Designing a nanobody against a Pseudoalteromonas DUF3019 protein

This site on the DUF3019 domain-containing protein from Pseudoalteromonas mixes charged side chains with aliphatic and aromatic ones, mostly on strands. A binder has to cover nonpolar surface while compensating any polar group that it strips of water. All structures and binding effects described here are computed predictions rather than measurements.

Target sequence: MNKYKYILMLLPLTAFAEPSELPFTLQPDQCVALEQGQSCFIDIKVKWQTKTKGDYCLFVDEVKTQCWQATKIGLWENELEMKTDVAFSLKDSKHQMIYSGKVQYAWIYKKRKNKAVRWRMF

Starting nanobody: QLQLVESGGGLVQPGGSLRLSCEASGFTFLLNSMGWYRQAPGKQRELVAFISSVGTIKYADSVKGRFTISRDNAKNTVYLQMNSLRPEDTAIYYCAKLRVRPTDYDESAVDYWGKGTPVTVSS

Structure prediction before any mutation:
Amino acid sequence: MNKYKYILMLLPLTAFAEPSELPFTLQPDQCVALEQGQSCFIDIKVKWQTKTKGDYCLFVDEVKTQCWQATKIGLWENELEMKTDVAFSLKDSKHQMIYSGKVQYAWIYKKRKNKAVRWRMF
Amino acid sequence: QLQLVESGGGLVQPGGSLRLSCEASGFTFLLNSMGWYRQAPGKQRELVAFISSVGTIKYADSVKGRFTISRDNAKNTVYLQMNSLRPEDTAIYYCAKLRVRPTDYDESAVDYWGKGTPVTVSS
Repeated sequence: MNKYKYILMLLPLTAFAEPSELPFTLQPDQCVALEQGQSCFIDIKVKWQTKTKGDYCLFVDEVKTQCWQATKIGLWENELEMKTDVAFSLKDSKHQMIYSGKVQYAWIYKKRKNKAVRWRMF
Repeated sequence: QLQLVESGGGLVQPGGSLRLSCEASGFTFLLNSMGWYRQAPGKQRELVAFISSVGTIKYADSVKGRFTISRDNAKNTVYLQMNSLRPEDTAIYYCAKLRVRPTDYDESAVDYWGKGTPVTVSS
């Protein structure tokens, strides 16, 4: 009567579930402001990996931001202020785009053309 | 590595104007908030003007309407246009790189200071 000992043999498979290592991740991938047009702030973490070792650079809104040499994995962290979507891309040494993504700017309340008008108080 | 180089200070008569420049290097300028601070003799450094990476601007009450902060991300440069200068504007003016999310705008908000440029307003 040892069926339950064999059940514990399954634990390595379930406990071994590695996090899915996506090749290019933006965490978070969204920043939500209370109102449209307000600044929104995040602590962005960008993780990337490639199949081949090489020289790679991260671009933020098409501005070269950080480079890595002779590697196939990278991490970049920063504080980010947003009022619109922010684009991220990883490019190789030949300036070819390897990955792209964006952090989305979103809002709960649409900005009114004239916030001084108070007819909605009712 | 990281550098903030101020220029444009000097001696000017009351009512005159000066334009300060701060050229930055060694960090991603466009992603960072920048500021101008000043320190008169015997006083703490105080905020003069702030500009965020997305163009949010703040001024000290004492300079509103007289000073204008601006930035040129292509040149990695932040400017302070100082008009209608007064003797109480006499100070060393410092360019500053701030955290993206300052909770206060006092000296504790600053990551890196420039060396400063003196401004003297005197007849």

Residues are numbered sequentially along each chain, not by an antibody scheme. At the start, the binder's CDR1 residues Leu30 and Leu31 rest against target Val63 and Trp76, respectively. In CDR2, Ser52 hydrogen-bonds to target Glu81, and Val54 lies against Glu81 and Lys83. In CDR3, Val100 and Arg101 meet target Phe41 and nearby acidic residues. Each step is compared with the parent, the best design so far.

Step 1. Could R101L cost the binder some of its grip on the target? Result: Yes, the predicted grip loosens. In the parent, Arg101 of CDR3 leans on target Phe41 and forms salt bridges with Asp43 and Glu79. Leucine offers nonpolar surface but no charge, which may explain the loss, although the variant cannot be placed reliably on the target. Arg101 stays.

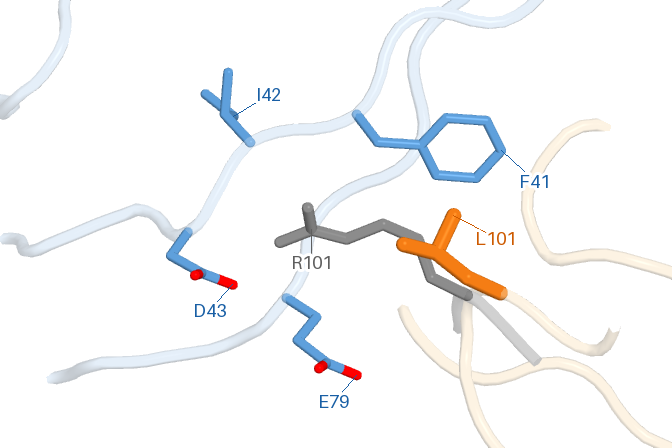
R101L beside target Phe41, Asp43 and Glu79, with the old side chain in gray, the new one in orange and target residues in blue. Here and below, any dashes link polar atoms that lie close in one sampled model; a bond that most other predictions lack is treated as absent in the text.

Step 2. Does predicted binding get worse or better with V100P? Result: Most likely neither. Val100 in CDR3 touches target Phe41, Glu79 and Glu81, while proline keeps only the Glu79 contact. Another compact nonpolar residue apparently serves about as well, and the parent is unchanged.

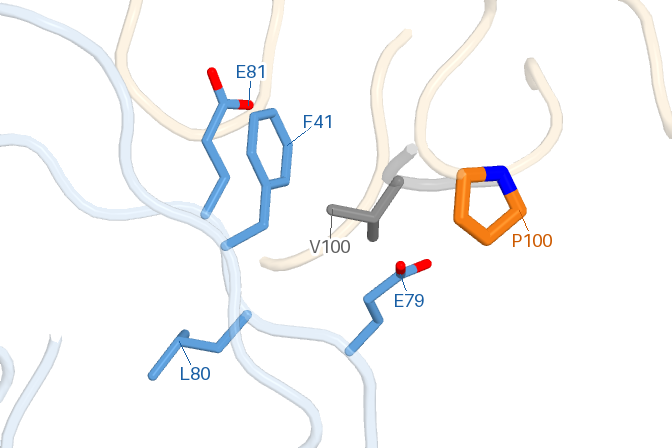
V100P with target Phe41, Glu79, Leu80 and Glu81.

Step 3. How does predicted affinity change with S52G? Result: It falls. Glycine removes the hydroxyl through which CDR2 Ser52 bonds to target Glu81, and it may also make the loop more flexible. Both explanations are inferences, since no dependable bound structure emerges. Ser52 stays.

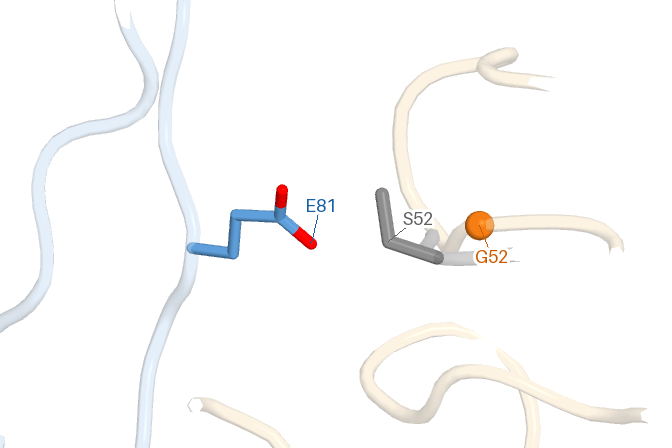
S52G next to target Glu81.

Step 4. Could S53R weaken the binder's hold? Result: No, the predicted hold tightens. Ser53 in CDR2 only grazes target Glu81. Arginine reaches Asp61 to form a salt bridge, lies along Leu80 and Glu81, and hydrogen-bonds to the Glu81 backbone. Its long stem and positive tip appear well suited to this acidic surface. S53R is carried forward.

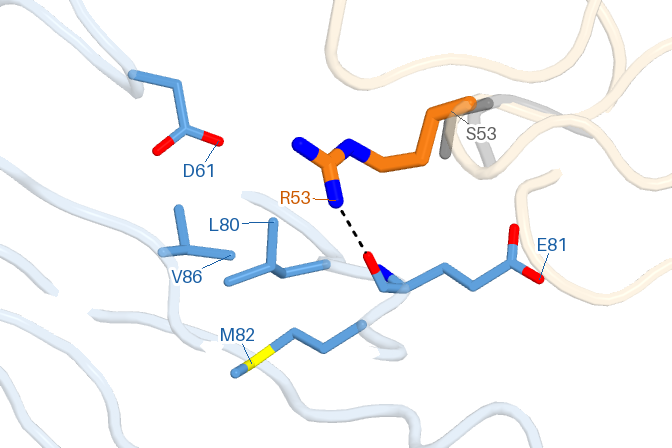
S53R among target Asp61, Leu80, Glu81 and Met82.

Step 5. Is binding expected to get worse or better with T56S? Result: Most likely neither. Thr56 in CDR2 makes only glancing contact with target Glu81 and Lys83, and serine brushes the same residues along with Ser39. Neither side chain engages firmly, so the threonine methyl seems to matter little. The parent keeps Thr56.

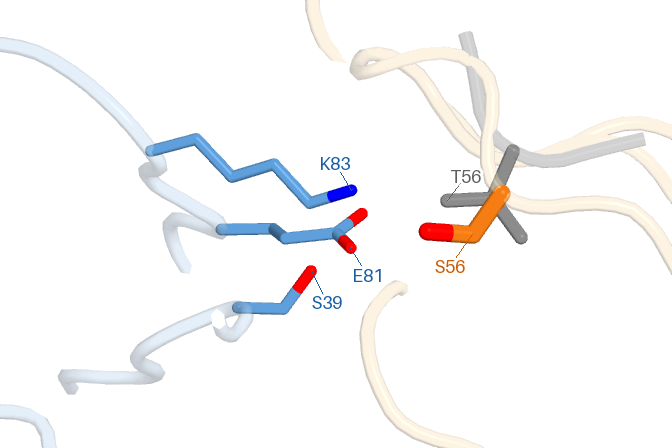
T56S near target Ser39, Glu81 and Lys83.

Step 6. What happens to predicted affinity with T56N? Result: It rises. Where threonine hardly reaches the target, asparagine hydrogen-bonds to Ser39, Glu81 and Lys83. Its amide extends farther than the hydroxyl of threonine or serine and has separate donor and acceptor groups, a plausible match for neighbors of opposite charge. The parent now carries S53R/T56N.

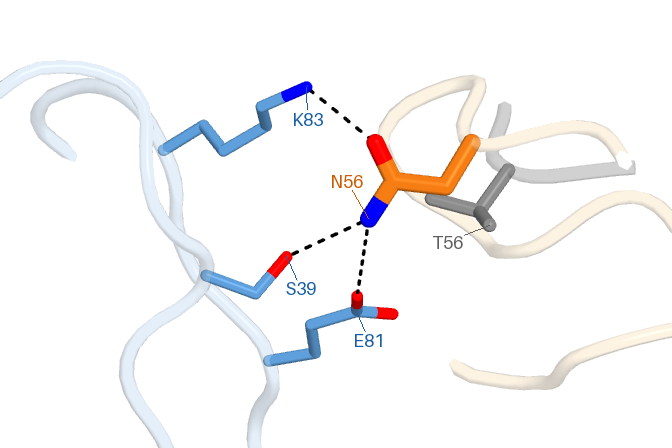
T56N near target Ser39, Glu81 and Lys83.

Step 7. Might V100Y cost the binder some grip? Result: Yes, the modelled grip loosens. Tyrosine keeps valine's contacts with target Phe41 and Glu79, adds one with Leu80, and hydrogen-bonds to the backbones of Ile42 and Leu80. These contacts do not explain the decline, though fitting a bulky ring may carry a cost of its own. Val100 stays.

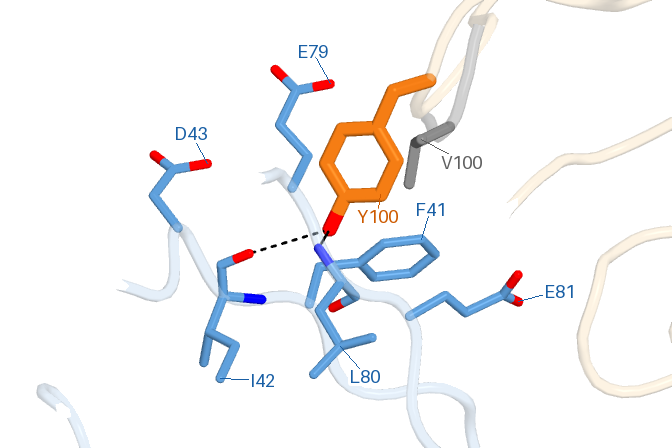
V100Y with target Phe41, Ile42, Glu79 and Leu80.

Step 8. Can you tell whether predicted binding gets worse or better with V100K? Result: Far worse, most likely. The parent's valine sits against target Phe41 and Glu79, whereas the lysine variant has no trustworthy placement. Nearby acids do not guarantee a salt bridge, and a charge partly buried beside Phe41 could be costly. The parent is kept.

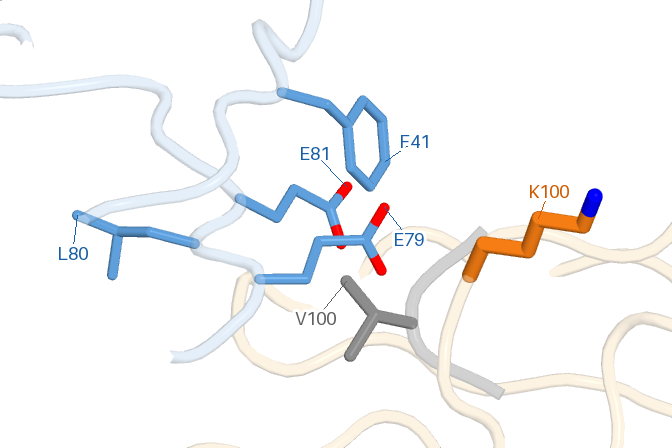
V100K with target Phe41, Glu79 and Glu81.

Step 9. What change in predicted affinity follows from S52H? Result: It falls steeply. The small serine hydroxyl that bonds to target Glu81 gives way to an imidazole ring, and the bound arrangement becomes uncertain. Histidine can form hydrogen bonds, but it is probably too large to do so from this spot. Ser52 stays.

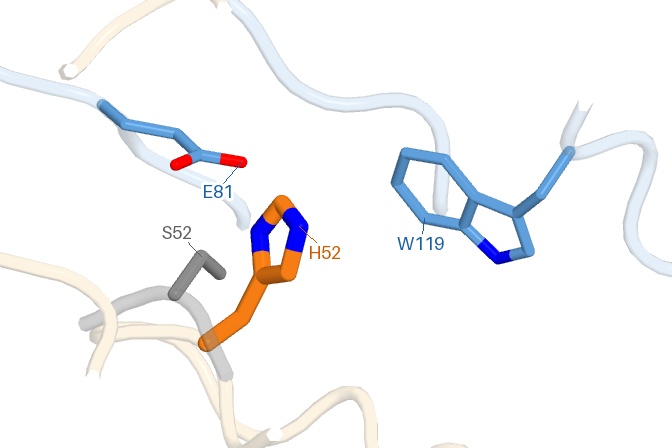
S52H with target Glu81 and Trp119.

Step 10. Could V54D loosen the binder's hold? Result: Yes, the predicted hold loosens greatly. Val54 in CDR2 nestles against target Glu81, Met82 and Lys83. The variant gives no reliable complex, but aspartate would put a negative charge close to Glu81, and repulsion and lost hydration may outweigh any attraction to Lys83. The replacement is dropped.

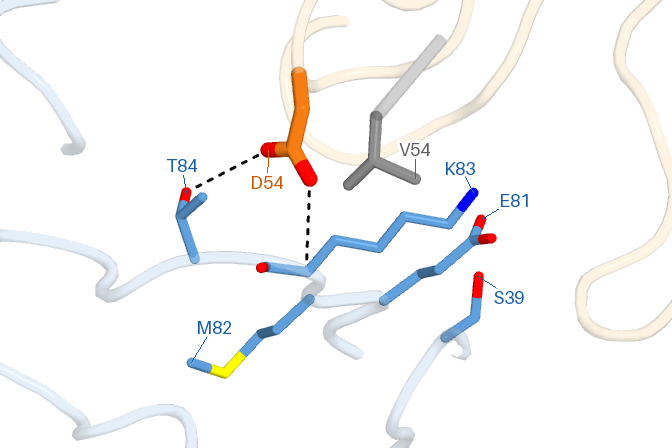
V54D beside target Ser39, Glu81, Met82 and Lys83.

Step 11. Does modelled binding get worse or better with N56L/V100W? Result: Far worse, most likely. Leucine cannot reproduce the hydrogen bonds from Asn56 to target Ser39, Glu81 and Lys83, and tryptophan puts a large ring where valine meets Phe41 and Glu79. The new contacts cannot be established, and either replacement or both could be responsible. Neither is kept.

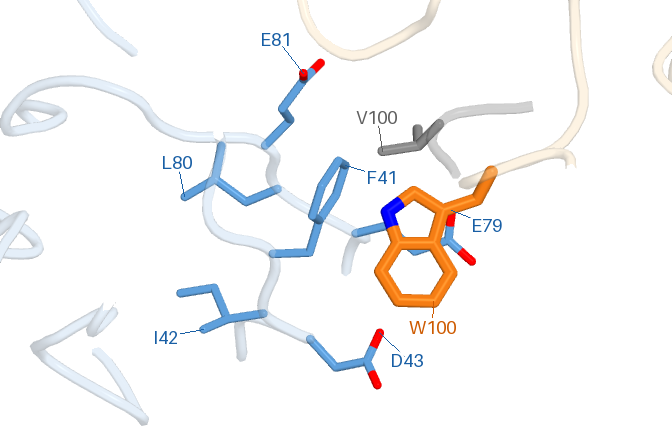
V100W with target Phe41, Asp43, Glu79 and Leu80.

Step 12. How does predicted affinity respond to V54I? Result: It falls. Isoleucine still touches target Glu81 and Lys83 but loses Met82, and the binder's neighboring Arg53 loses its contact with target Leu80. Even one extra carbon seems enough to disturb how CDR2 sits. The parent keeps Val54.

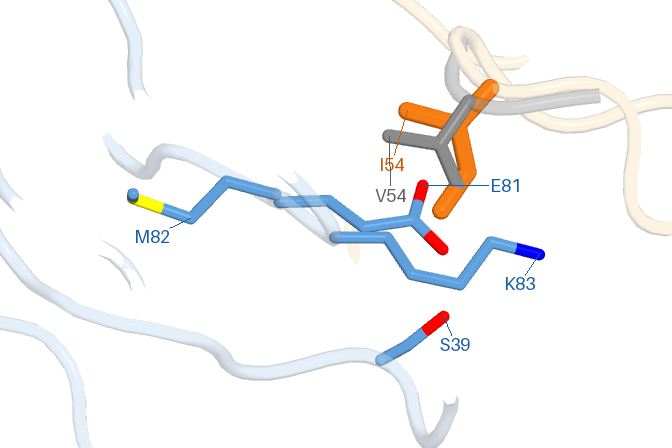
V54I beside target Glu81, Met82 and Lys83.

Step 13. Could S52T cost the binder some of its grip? Result: Yes, the computed grip loosens. Threonine preserves the hydrogen bond to target Glu81 and also presses against that residue. Elsewhere, binder Leu30 gains contact with target Val60, and binder Leu31 with target Asn78. The contacts alone do not account for the loss, though the added methyl may shift the binder unfavorably. Ser52 stays.

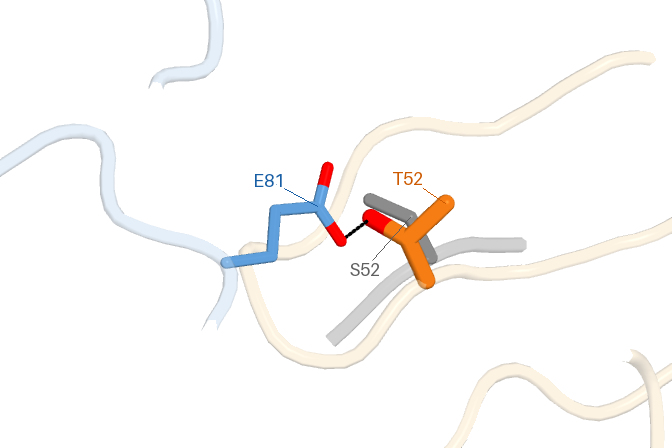
S52T next to target Glu81.

Step 14. Is binding predicted to get worse or better with V100M? Result: Most likely neither. Methionine rests on target Phe41 and Glu79 just as valine does. This suggests that the position accepts extra length when the side chain is flexible and nonpolar. The parent is unchanged.

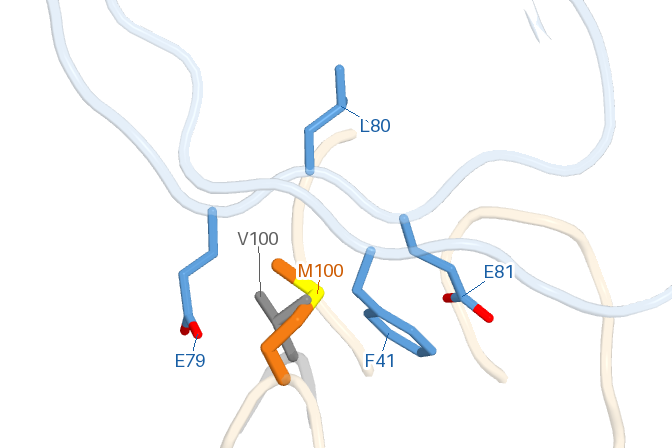
V100M with target Phe41, Glu79, Leu80 and Glu81.

Step 15. What does L30A do to predicted affinity? Result: It rises. In CDR1, alanine maintains leucine's contact with target Val63, while the adjacent binder residue Leu31 gains a contact with target Val60. The smaller side chain may let the loop settle more comfortably on this nonpolar patch. The parent becomes L30A/S53R/T56N.

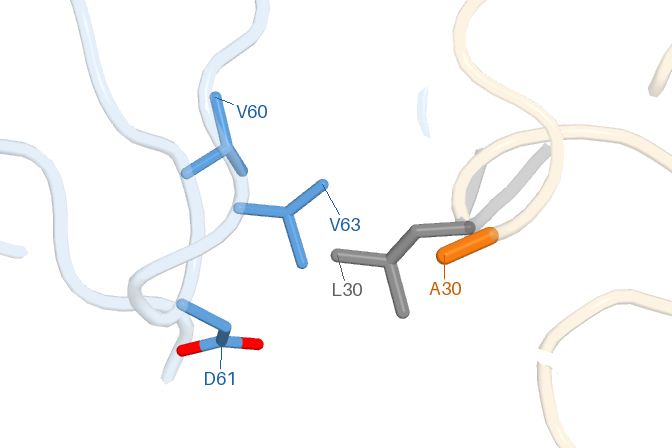
L30A near target Val60, Asp61 and Val63.

Step 16. Might V54H weaken the binder's hold? Result: Yes, the predicted hold weakens sharply. Valine fits against target Glu81, Met82 and Lys83, but with histidine the binder's position is unresolved. Crowding by the ring is a reasonable inference, in line with the loss for isoleucine. The replacement is dropped.

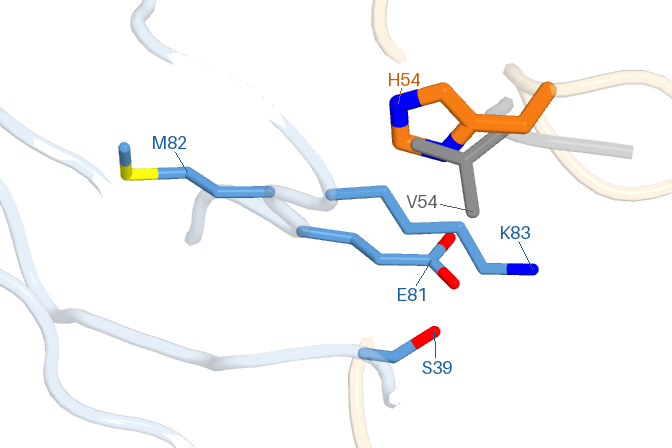
V54H beside target Ser39, Glu81, Met82 and Lys83.

Step 17. Does predicted binding get worse or better with T28S/N56D? Result: Worse, most likely. In CDR1, Thr28 rests on target Thr65, which serine only skims. In CDR2, Asp56 trades asparagine's hydrogen bonds for a salt bridge to target Lys83, but brings its negative charge close to Glu81. Binder Ser52 also loses its bond to Glu81. Repulsion is a plausible cause, although the effects of the two replacements cannot be separated. Neither is kept.

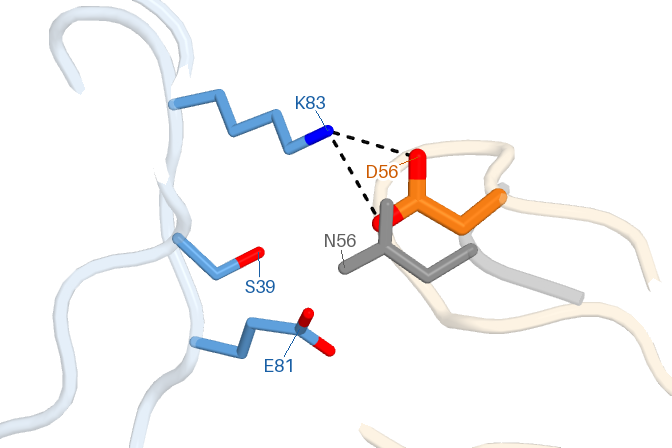
N56D near target Ser39, Glu81 and Lys83.

Step 18. How does predicted affinity change with V54T/D104T? Result: It rises. Thr54, close to valine in shape, keeps the contacts with target Glu81, Met82 and Lys83. It adds side-chain hydrogen bonds to Ser39 and Glu81, and the backbones of binder Arg53 and Thr54 now bond to Glu81 too. Binder Ala30 loses contact with target Val63, as does Arg53 with target Leu80. Position 104 in CDR3 has no stable target contact before or after. The new bonds offer an explanation, but neither replacement is tested alone, and removing the charge of Asp104 could also matter. Both are carried forward.

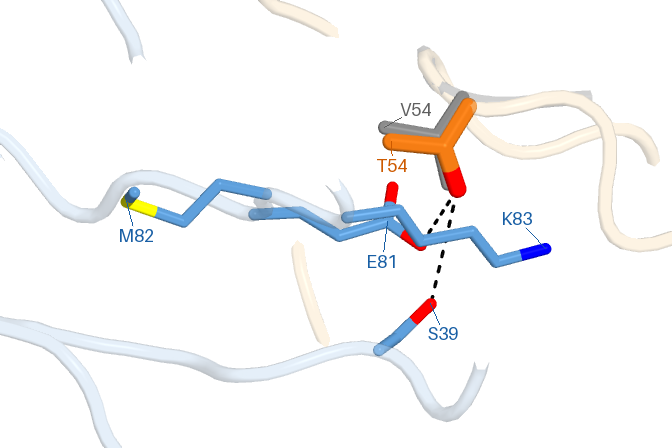
V54T beside target Ser39, Glu81, Met82 and Lys83.

The best design of the series carries L30A/S53R/V54T/T56N/D104T. It is predicted to bind far better than the starting nanobody, and its interface is modelled with confidence.

Final sequence: QLQLVESGGGLVQPGGSLRLSCEASGFTFALNSMGWYRQAPGKQRELVAFISRTGNIKYADSVKGRFTISRDNAKNTVYLQMNSLRPEDTAIYYCAKLRVRPTTYDESAVDYWGKGTPVTVSS

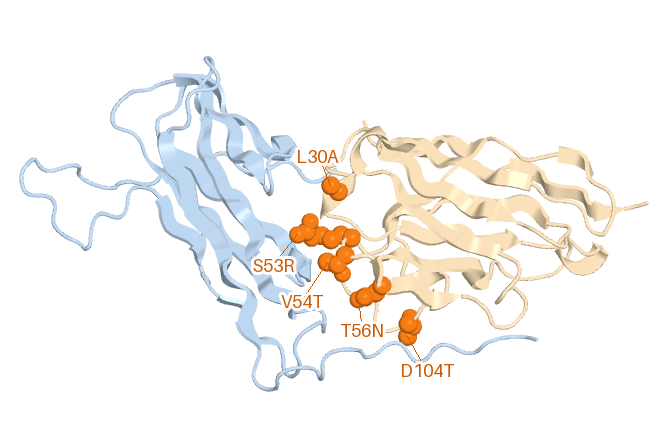
The whole final complex, with the target in pale blue, the binder in pale orange and the side chains that differ from the start as orange spheres.

What does this target want from a binder? The predictions favor a polar CDR2 organized around target Glu81. Serine at binder position 52 supplies a hydrogen bond with little bulk, and arginine at 53 reaches target Asp61 while holding the Glu81 backbone. Position 54 suits a small branched residue, with threonine, tested alongside D104T, in the best design. Asparagine at 56 links target Ser39, Glu81 and Lys83 through a neutral amide.

Around this center, the predictions favor modest nonpolar contacts. In CDR1, alanine at 30 accompanies a Leu31 that covers target Val60 and Trp76. In CDR3, valine, proline and methionine fare about equally at 100. Arginine is preferred to leucine at 101, where it rests on target Phe41, although its initial salt bridges do not appear in the final model.

The predictions argue against glycine, threonine or histidine at 52, added bulk or negative charge at 54, and tyrosine or lysine at 100. Tryptophan at 100 and leucine or aspartate at 56 are also suspect, though they occur only in paired replacements. Size and polarity matched to each position appear to count for more than additional contacts alone.